The target is a GIY-YIG domain-containing protein.

Target sequence: MEEKKETIQKNYTYILKCSDGTLYTGWTNDLTKRLKAHNDGRGARYTKTRRPVALAYYESFCSKEEAMRREYEIKHLTRKEKEKLIQNQKENPA

Starting nanobody, numbered sequentially along the chain: QVQLQESGGGLVQPGGSLRLSCAASGGSLGRYQTSWVRQAPGEGREWVSSIIELIDLDFYADSVKGRFTIARDNVKNTLYLLMDSLKSDDTAVYYCAKFGDYYEAGGRIHWGQGTQVTVSS

The predicted pose of the binder on its target:
Amino acid sequence: MEEKKETIQKNYTYILKCSDGTLYTGWTNDLTKRLKAHNDGRGARYTKTRRPVALAYYESFCSKEEAMRREYEIKHLTRKEKEKLIQNQKENPA
Amino acid sequence: QVQLQESGGGLVQPGGSLRLSCAASGGSLGRYQTSWVRQAPGEGREWVSSIIELIDLDFYADSVKGRFTIARDNVKNTLYLLMDSLKSDDTAVYYCAKFGDYYEAGGRIHWGQGTQVTVSS
Repeated sequence: MEEKKETIQKNYTYILKCSDGTLYTGWTNDLTKRLKAHNDGRGARYTKTRRPVALAYYESFCSKEEAMRREYEIKHLTRKEKEKLIQNQKENPA
Repeated sequence: QVQLQESGGGLVQPGGSLRLSCAASGGSLGRYQTSWVRQAPGEGREWVSSIIELIDLDFYADSVKGRFTIARDNVKNTLYLLMDSLKSDDTAVYYCAKFGDYYEAGGRIHWGQGTQVTVSS
């Protein structure tokens, strides 16, 4: 009897701080690849003209659906609410 | 408030090497993203490389990957860019940048004043 080996893929919801001080929210299954893409100008139209960008916040999830739902929630937060998320993660560094 | 001072630029022949330094004072480089960005005459800013110490990540623009290495020395509070196999296309003013967190920078990047790198025969 063979046990099926599950591949665990981490999924992320993230906030970028852009060069003009604005915030961008996204999701990805590969933070390294996505950050590189944003800084190379291949990430999003919004961030292309606001480079360099930096990771300001992230949350990890086991499923893509959770990350996408969280991305939607965060996108609809006010600037102040997003800043609270960022501040809270700074106070609890990984 | 952190202040950044670049150094190590100069004139070098193609194929040569340089090490740029970015010394931080008035605060730590911290665990946040620090980056190198360059600007050639008459061109916009071009991202070169970043390091995010918090998640142990460094990454590079395709144009410099394999030739440049970003590094930090936390004892000296200094960011480095080690440049090998330099080409004329690398000629630019090189700036270091530190992203402040929410309450340090008001959402803005701290920039140095730049150091000139010229690759010419």

All structures and changes in binding described here were predicted by computation, and none was measured.

## Step 1: D101S and Y102I

D101S and Y102I in the binder's CDR3 strengthened predicted binding, and both were carried forward. Y102 had rested against target E83, whereas I102 also reached target K17 and I86. S101 kept the backbone hydrogen bond to target K17 but gave up the salt bridge to target K90. Elsewhere, binder Q33 gained a hydrogen bond to the target's L55 backbone, and binder Y103 left target K90 and hydrogen-bonded to target Q87. Isoleucine may have suited the aliphatic surface around it, although neither replacement was tested alone.

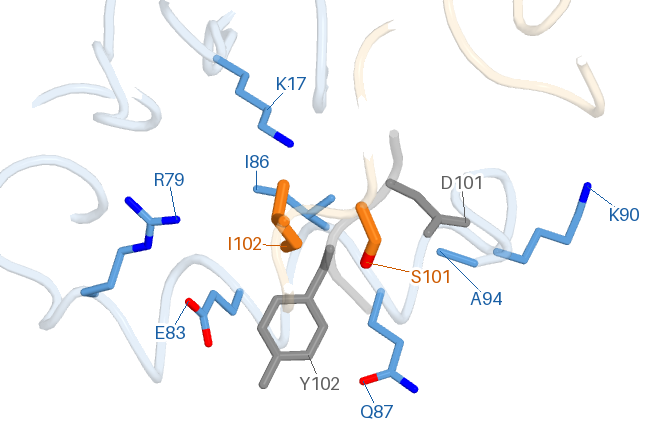
Y102I and D101S near target K17, E83, I86 and K90, with old side chains gray, new ones orange and target residues blue. Here and below, any dashes link polar atoms that lie close in one sampled model; a bond that most other predictions lack is treated as absent in the text.

## Step 2: R31K and I52Y

R31K with I52Y appeared to hurt predicted binding severely. In CDR1, R31 had only grazed target P93, while I52 in CDR2 had lain against target L55. The variant could not be placed reliably on the target. Since lysine preserved the charge, crowding by the larger tyrosine was the likelier cause.

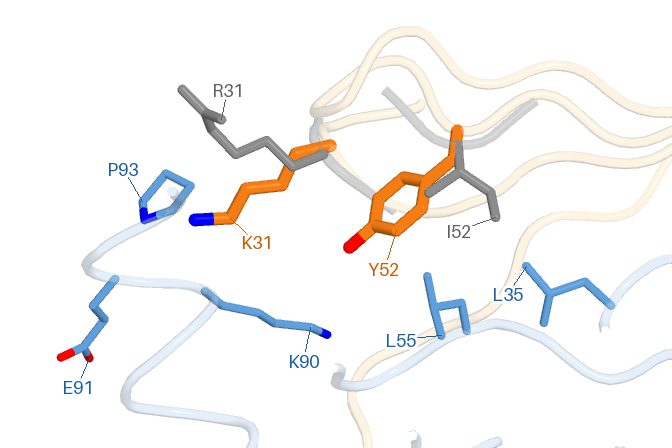
I52Y and R31K near target L35, L55 and P93.

## Step 3: Y32F and Q33I

Swapping in Y32F and Q33I, both in CDR1, left a far weaker predicted binder with no dependable pose. Y32 had touched target A94, and Q33 had hydrogen-bonded to the target backbone at V53 and L55. An isoleucine side chain cannot form such bonds, which plausibly contributed to the loss.

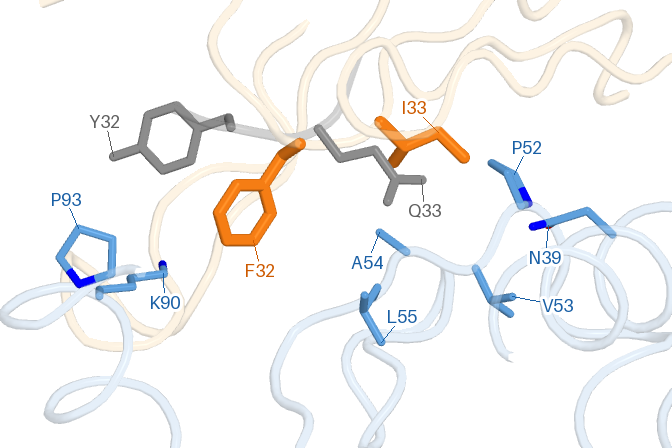
Q33I and Y32F near target V53, A54, L55 and P93.

## Step 4: S101D and G107T

The outcome of S101D and G107T in CDR3 was a loss of predicted binding. Aspartate restored the salt bridge to target K90, while T107, like the glycine before it, hardly met the target. Binder I102 traded target K17 for L23. Recovering a charge pair was thus not enough to make this variant better.

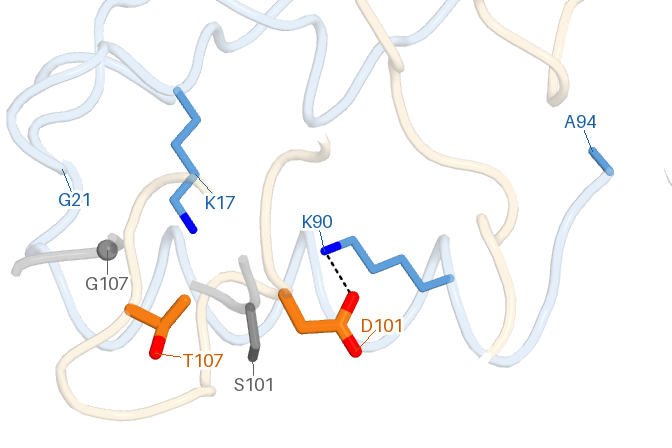
S101D and G107T near target K17, G21 and K90.

## Step 5: Y103H and G107K

Y103H and G107K in CDR3 weakened modelled binding. Y103 had lain along target E83 and Q87 and hydrogen-bonded to the latter, but histidine merely brushed Q87. K107 found no lasting partner, and binder Q33 lost its bond to target L55. The shorter ring probably covered this target helix less well.

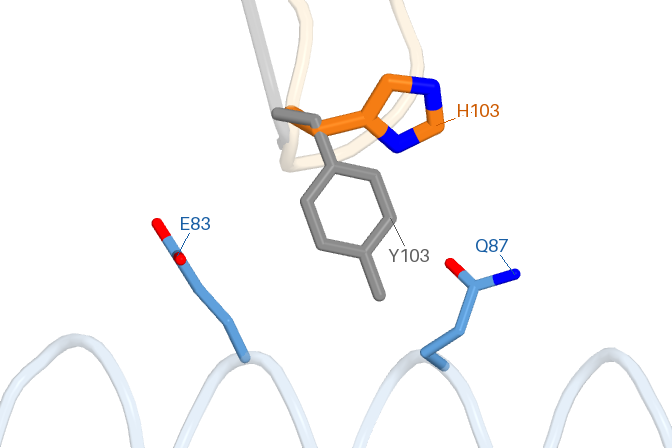
Y103H beside target E83 and Q87.

## Step 6: F99M and I109Y

F99M with I109Y, again in CDR3, seemed to hurt predicted binding. F99 had covered target K17, P52, V53 and A54; methionine reached A56 but let go of P52 and V53. Y109 stayed against target S19 and P52 and added hydrogen bonds to the target backbone at P52 and A54. These may not have repaid the loss of the ring at binder position 99.

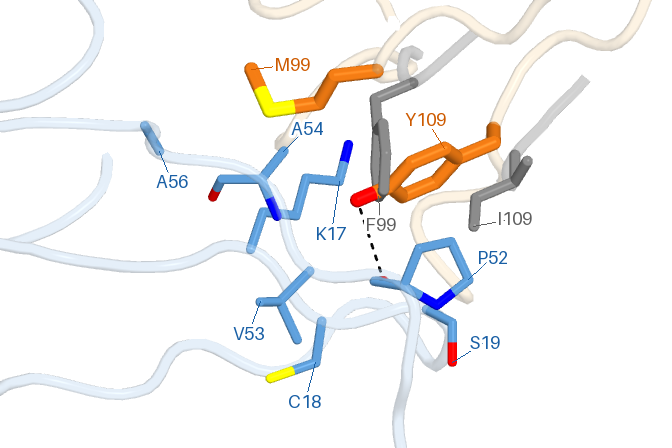
F99M and I109Y near target K17, S19, P52 and A54.

## Step 7: Y32F and G107Q

Introducing Y32F and G107Q made the nanobody a weaker predicted binder. F32 lost the tyrosine's contact with target A94, and Q107 made no steady contact, although binder R108 now met target S19. Either the missing hydroxyl or the reduced backbone freedom on replacing glycine could have been responsible.

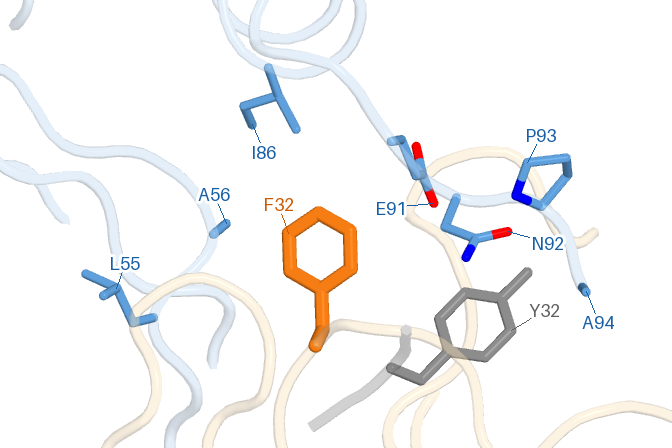
Y32F near target N92, P93 and A94.

## Step 8: F59E, F99L and Y103S

The result of F59E, F99L and Y103S was no real change in predicted binding, and they were not kept. In CDR2, E59 lost phenylalanine's contact with target L35 but stayed against target K36 and hydrogen-bonded to its backbone. L99 retained only target K17 and A54, and S103 lost hold of the target. The new bond may have offset the lost packing, but the contacts did not fully explain the tie.

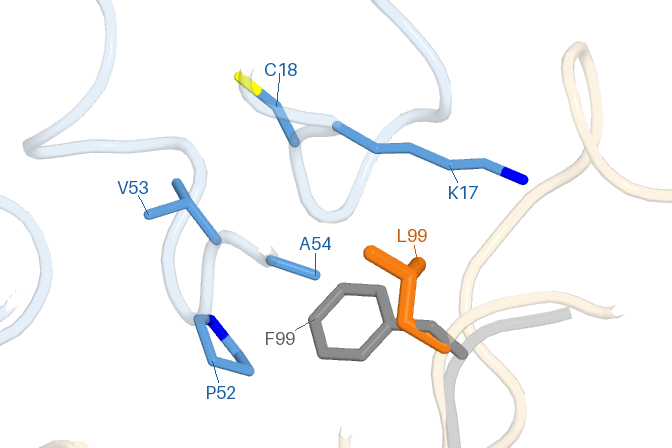
F99L near target K17, P52, V53 and A54.

## Step 9: R31Y, Y32T and I52F

R31Y, Y32T and I52F in the binder greatly weakened computed binding. With no reliable pose, the fate of the old contacts with target P93, A94 and L55 was unknown. As in step 2, a ring at binder position 52 accompanied a large loss, suggesting limited room beside target L55.

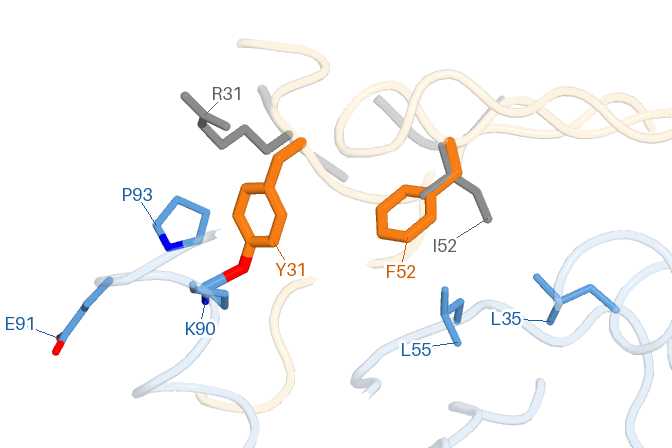
I52F and R31Y near target L35, L55 and P93.

## Step 10: R31N, E53W and I102L

R31N, E53W and I102L together appeared very harmful to predicted binding, and the pose became uncertain. E53 in CDR2 had made no steady target contact, whereas I102 had fitted against target K17, E83 and I86. Bulky tryptophan might have distorted its loop, or leucine's different branching might have spoiled that fit.

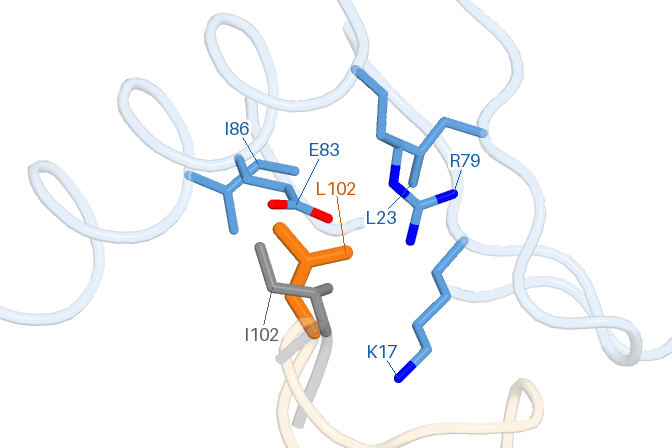
I102L near target K17, E83 and I86.

## Step 11: Y32I and G106Q

Swapping in Y32I and G106Q gave a weaker modelled binder. I32 no longer reached target A94, and binder Q33 lost its bond to target L55. In CDR3, G106 had skimmed target D20 and G21, and glutamine skimmed only G21, apparently offering nothing in return for the losses in CDR1.

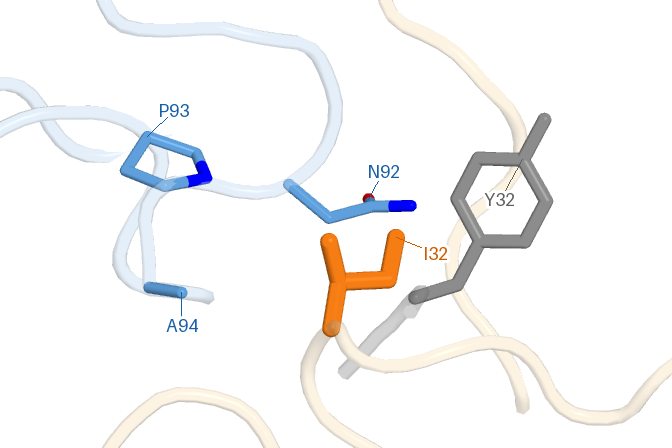
Y32I near target N92, P93 and A94.

## Step 12: R31F and Y32M

The outcome of R31F and Y32M was a drop in predicted binding. F31 settled against target K90, a firmer contact than arginine had made with target P93. M32, however, left target A94 and only grazed L55. A ring at binder position 31 seemed no substitute for tyrosine at 32.

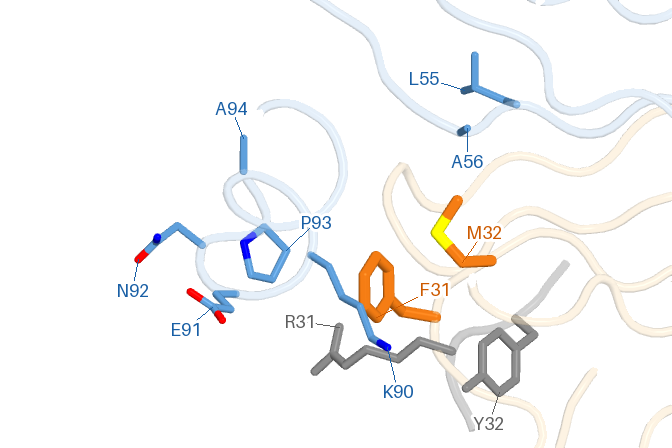
Y32M and R31F near target L55, K90, P93 and A94.

## Step 13: F99Y, G106S and G107N

F99Y, G106S and G107N in CDR3 sharply weakened predicted binding and left no trustworthy pose. F99 had occupied a largely nonpolar patch around target P52 and A54, where a hydroxyl could be costly to bury. The glycines had scarcely touched the target, but replacing them might have reshaped the loop.

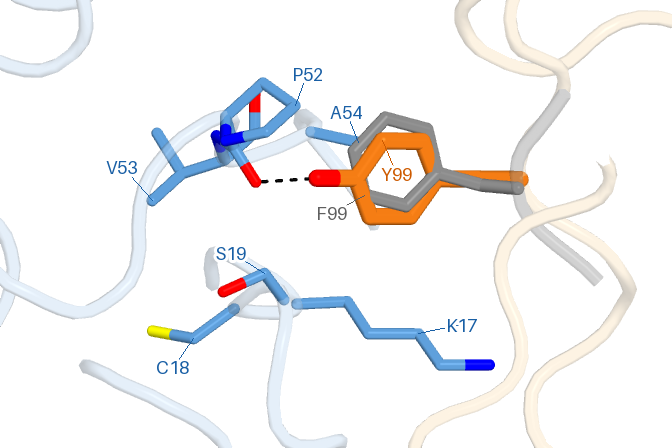
F99Y near target K17, P52, V53 and A54.

## Step 14: G107H and I109F

G107H with I109F seemed to reduce computed binding. H107 made no stable contact, while F109 kept target S19 and P52 and added A54. Meanwhile, binder F99 lost target P52 and V53, and binder S101 lost its bond to target K17. The new ring at 109 may have competed with F99 for the same surface.

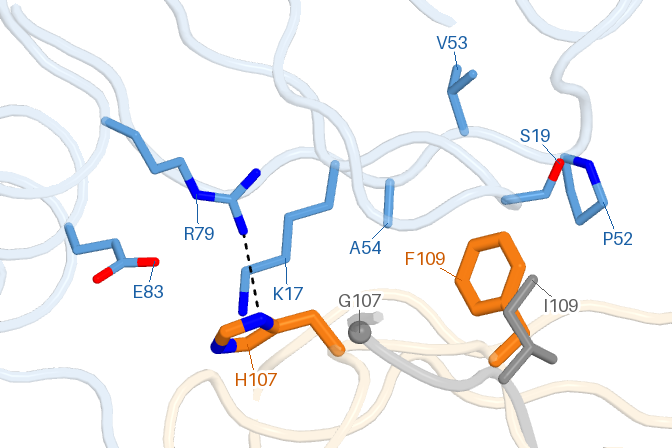
I109F and G107H near target K17, S19, P52 and A54.

## Step 15: Y32P and F99Y

Introducing Y32P and F99Y left a much weaker predicted binder that could not be placed with confidence. Proline removed the ring that had met target A94 and may have bent the backbone beside binder Q33. F99Y again accompanied a large loss, consistent with a poorly tolerated hydroxyl, though it was not isolated.

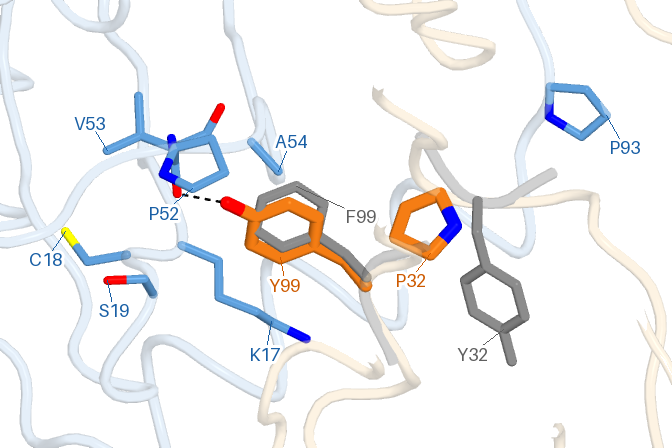
F99Y and Y32P near target K17, P52, A54 and P93.

## Step 16: Y32W, F59K and Y103N

The result of Y32W, F59K and Y103N was a large loss of predicted binding, without a reliable pose. The old rings had rested on target A94, on L35 and K36, and on E83 and Q87, respectively. Repulsion between binder K59 and target K36 was one possible cause, and tryptophan's bulk another.

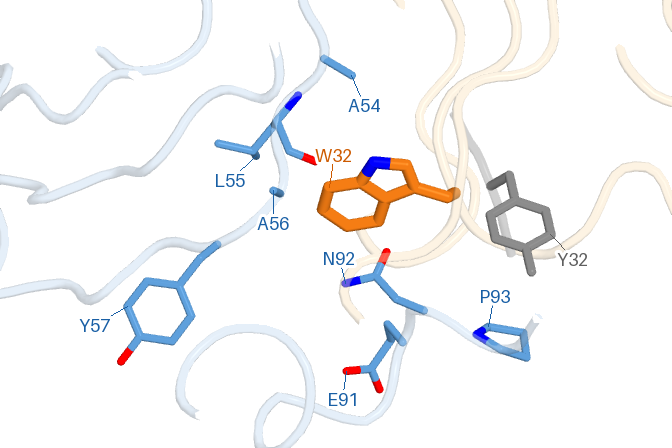
Y32W, with the variant laid onto the earlier design's pose, near target L55, A56 and P93.

## Step 17: R31N and I109P

R31N and I109P in the binder greatly strengthened predicted binding, and joined S101 and I102 in the best design so far. N31 lightly touched target N92 as well as P93, and P109 kept target S19 but lost P52. Binder F99 gained target C18, while hydrogen bonds from binder Q33, S101 and Y103 to target L55, K17 and Q87, respectively, disappeared. These contacts did not explain so large a gain. Proline restricts the backbone and may have held CDR3 in a favorable shape, but its effect was not separated from that of R31N.

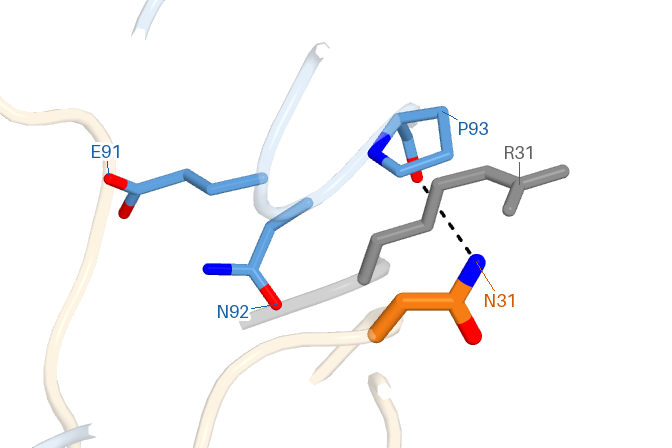
R31N near target E91, N92 and P93.

## Step 18: N31S, L57Y and F59I

N31S, L57Y and F59I appeared to help predicted binding further, and all were kept. S31 had no steady target contact. In CDR2, Y57 lay on target T32 as leucine had, and I59 preserved the packing against target L35 and K36. Binder L54 gained a contact with the target's Y57, and binder F99 with target S19. The benefit may have come from subtly better seating of the whole binder.

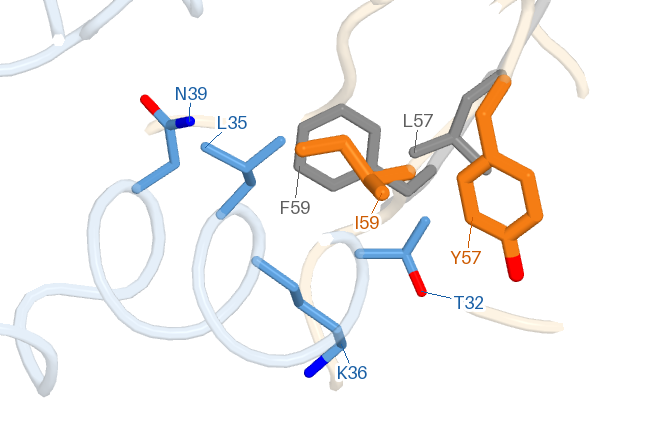
F59I and L57Y near target T32, L35 and K36.

## Step 19: L54S and Y57L

Swapping in L54S and Y57L in CDR2 left predicted binding about equal to that of the best design so far, and neither was adopted. Serine gave up leucine's contacts along the target strand from L55 to Y58, while L57 still met target T32. Binder I59 lost target K36, and binder F99 lost target S19. The contacts did not account for the tie, though the packing of binder L54 may have been dispensable.

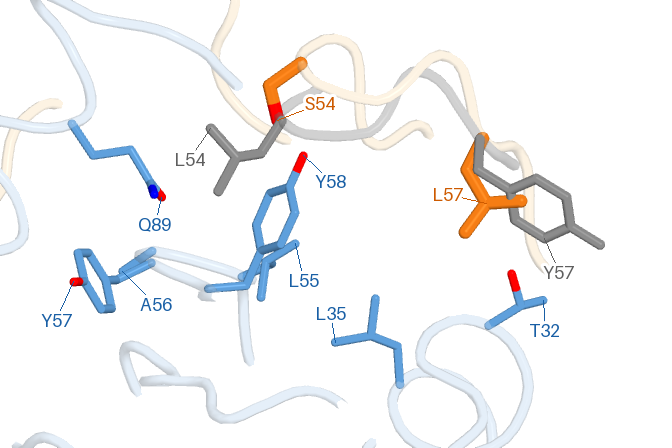
L54S and Y57L near target T32, L55, A56, Y57 and Y58.

## What the predictions favored

The best design overall came from step 18. It differed from the start by R31S, L57Y, F59I, D101S, Y102I and I109P, and was predicted to bind far better, with a confidently modelled interface.

Final sequence: QVQLQESGGGLVQPGGSLRLSCAASGGSLGSYQTSWVRQAPGEGREWVSSIIELIDYDIYADSVKGRFTIARDNVKNTLYLLMDSLKSDDTAVYYCAKFGSIYEAGGRPHWGQGTQVTVSS

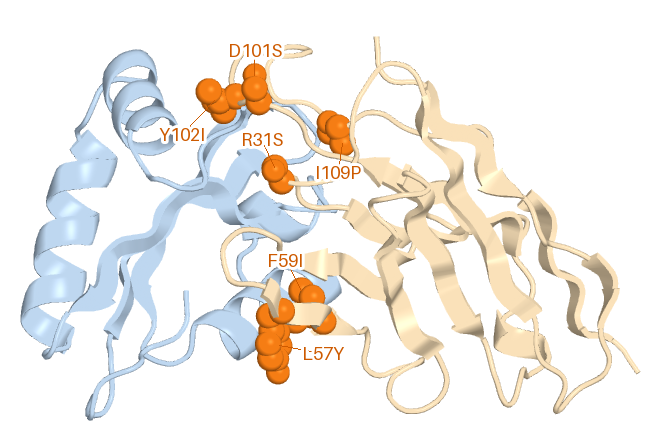
The whole final complex, with the target pale blue, the binder pale orange and side chains that differ from the start as orange spheres.

Because replacements always came in groups, preferences at single positions remained inferences. In CDR3, the predictions favored phenylalanine at 99 spanning target K17 to S19 and P52 to A54, isoleucine at 102 against target K17, E83 and I86, and tyrosine at 103 along target E83 and Q87. Small serine at 101 and compact proline at 109 accompanied them. In CDR2, they favored aliphatic side chains at 52, 55 and 59 against target L31, L35 and L55, with tyrosine or leucine at 57.

Binder Q33 supplied a polar amide for hydrogen bonds to the target backbone. The unvaried framework completed the interface, with V37 and W111 on target P52, W47 on the target helix at K36, N39 and D40, and D62 in a salt bridge with target K36.

The predictions disfavored variants that replaced binder Y32, Q33, G106 or G107, put aromatic rings at 52 or 109, or added a hydroxyl at 99. Overall, they appeared to favor nonpolar fit and a suitable loop shape over extra salt bridges or hydrogen bonds.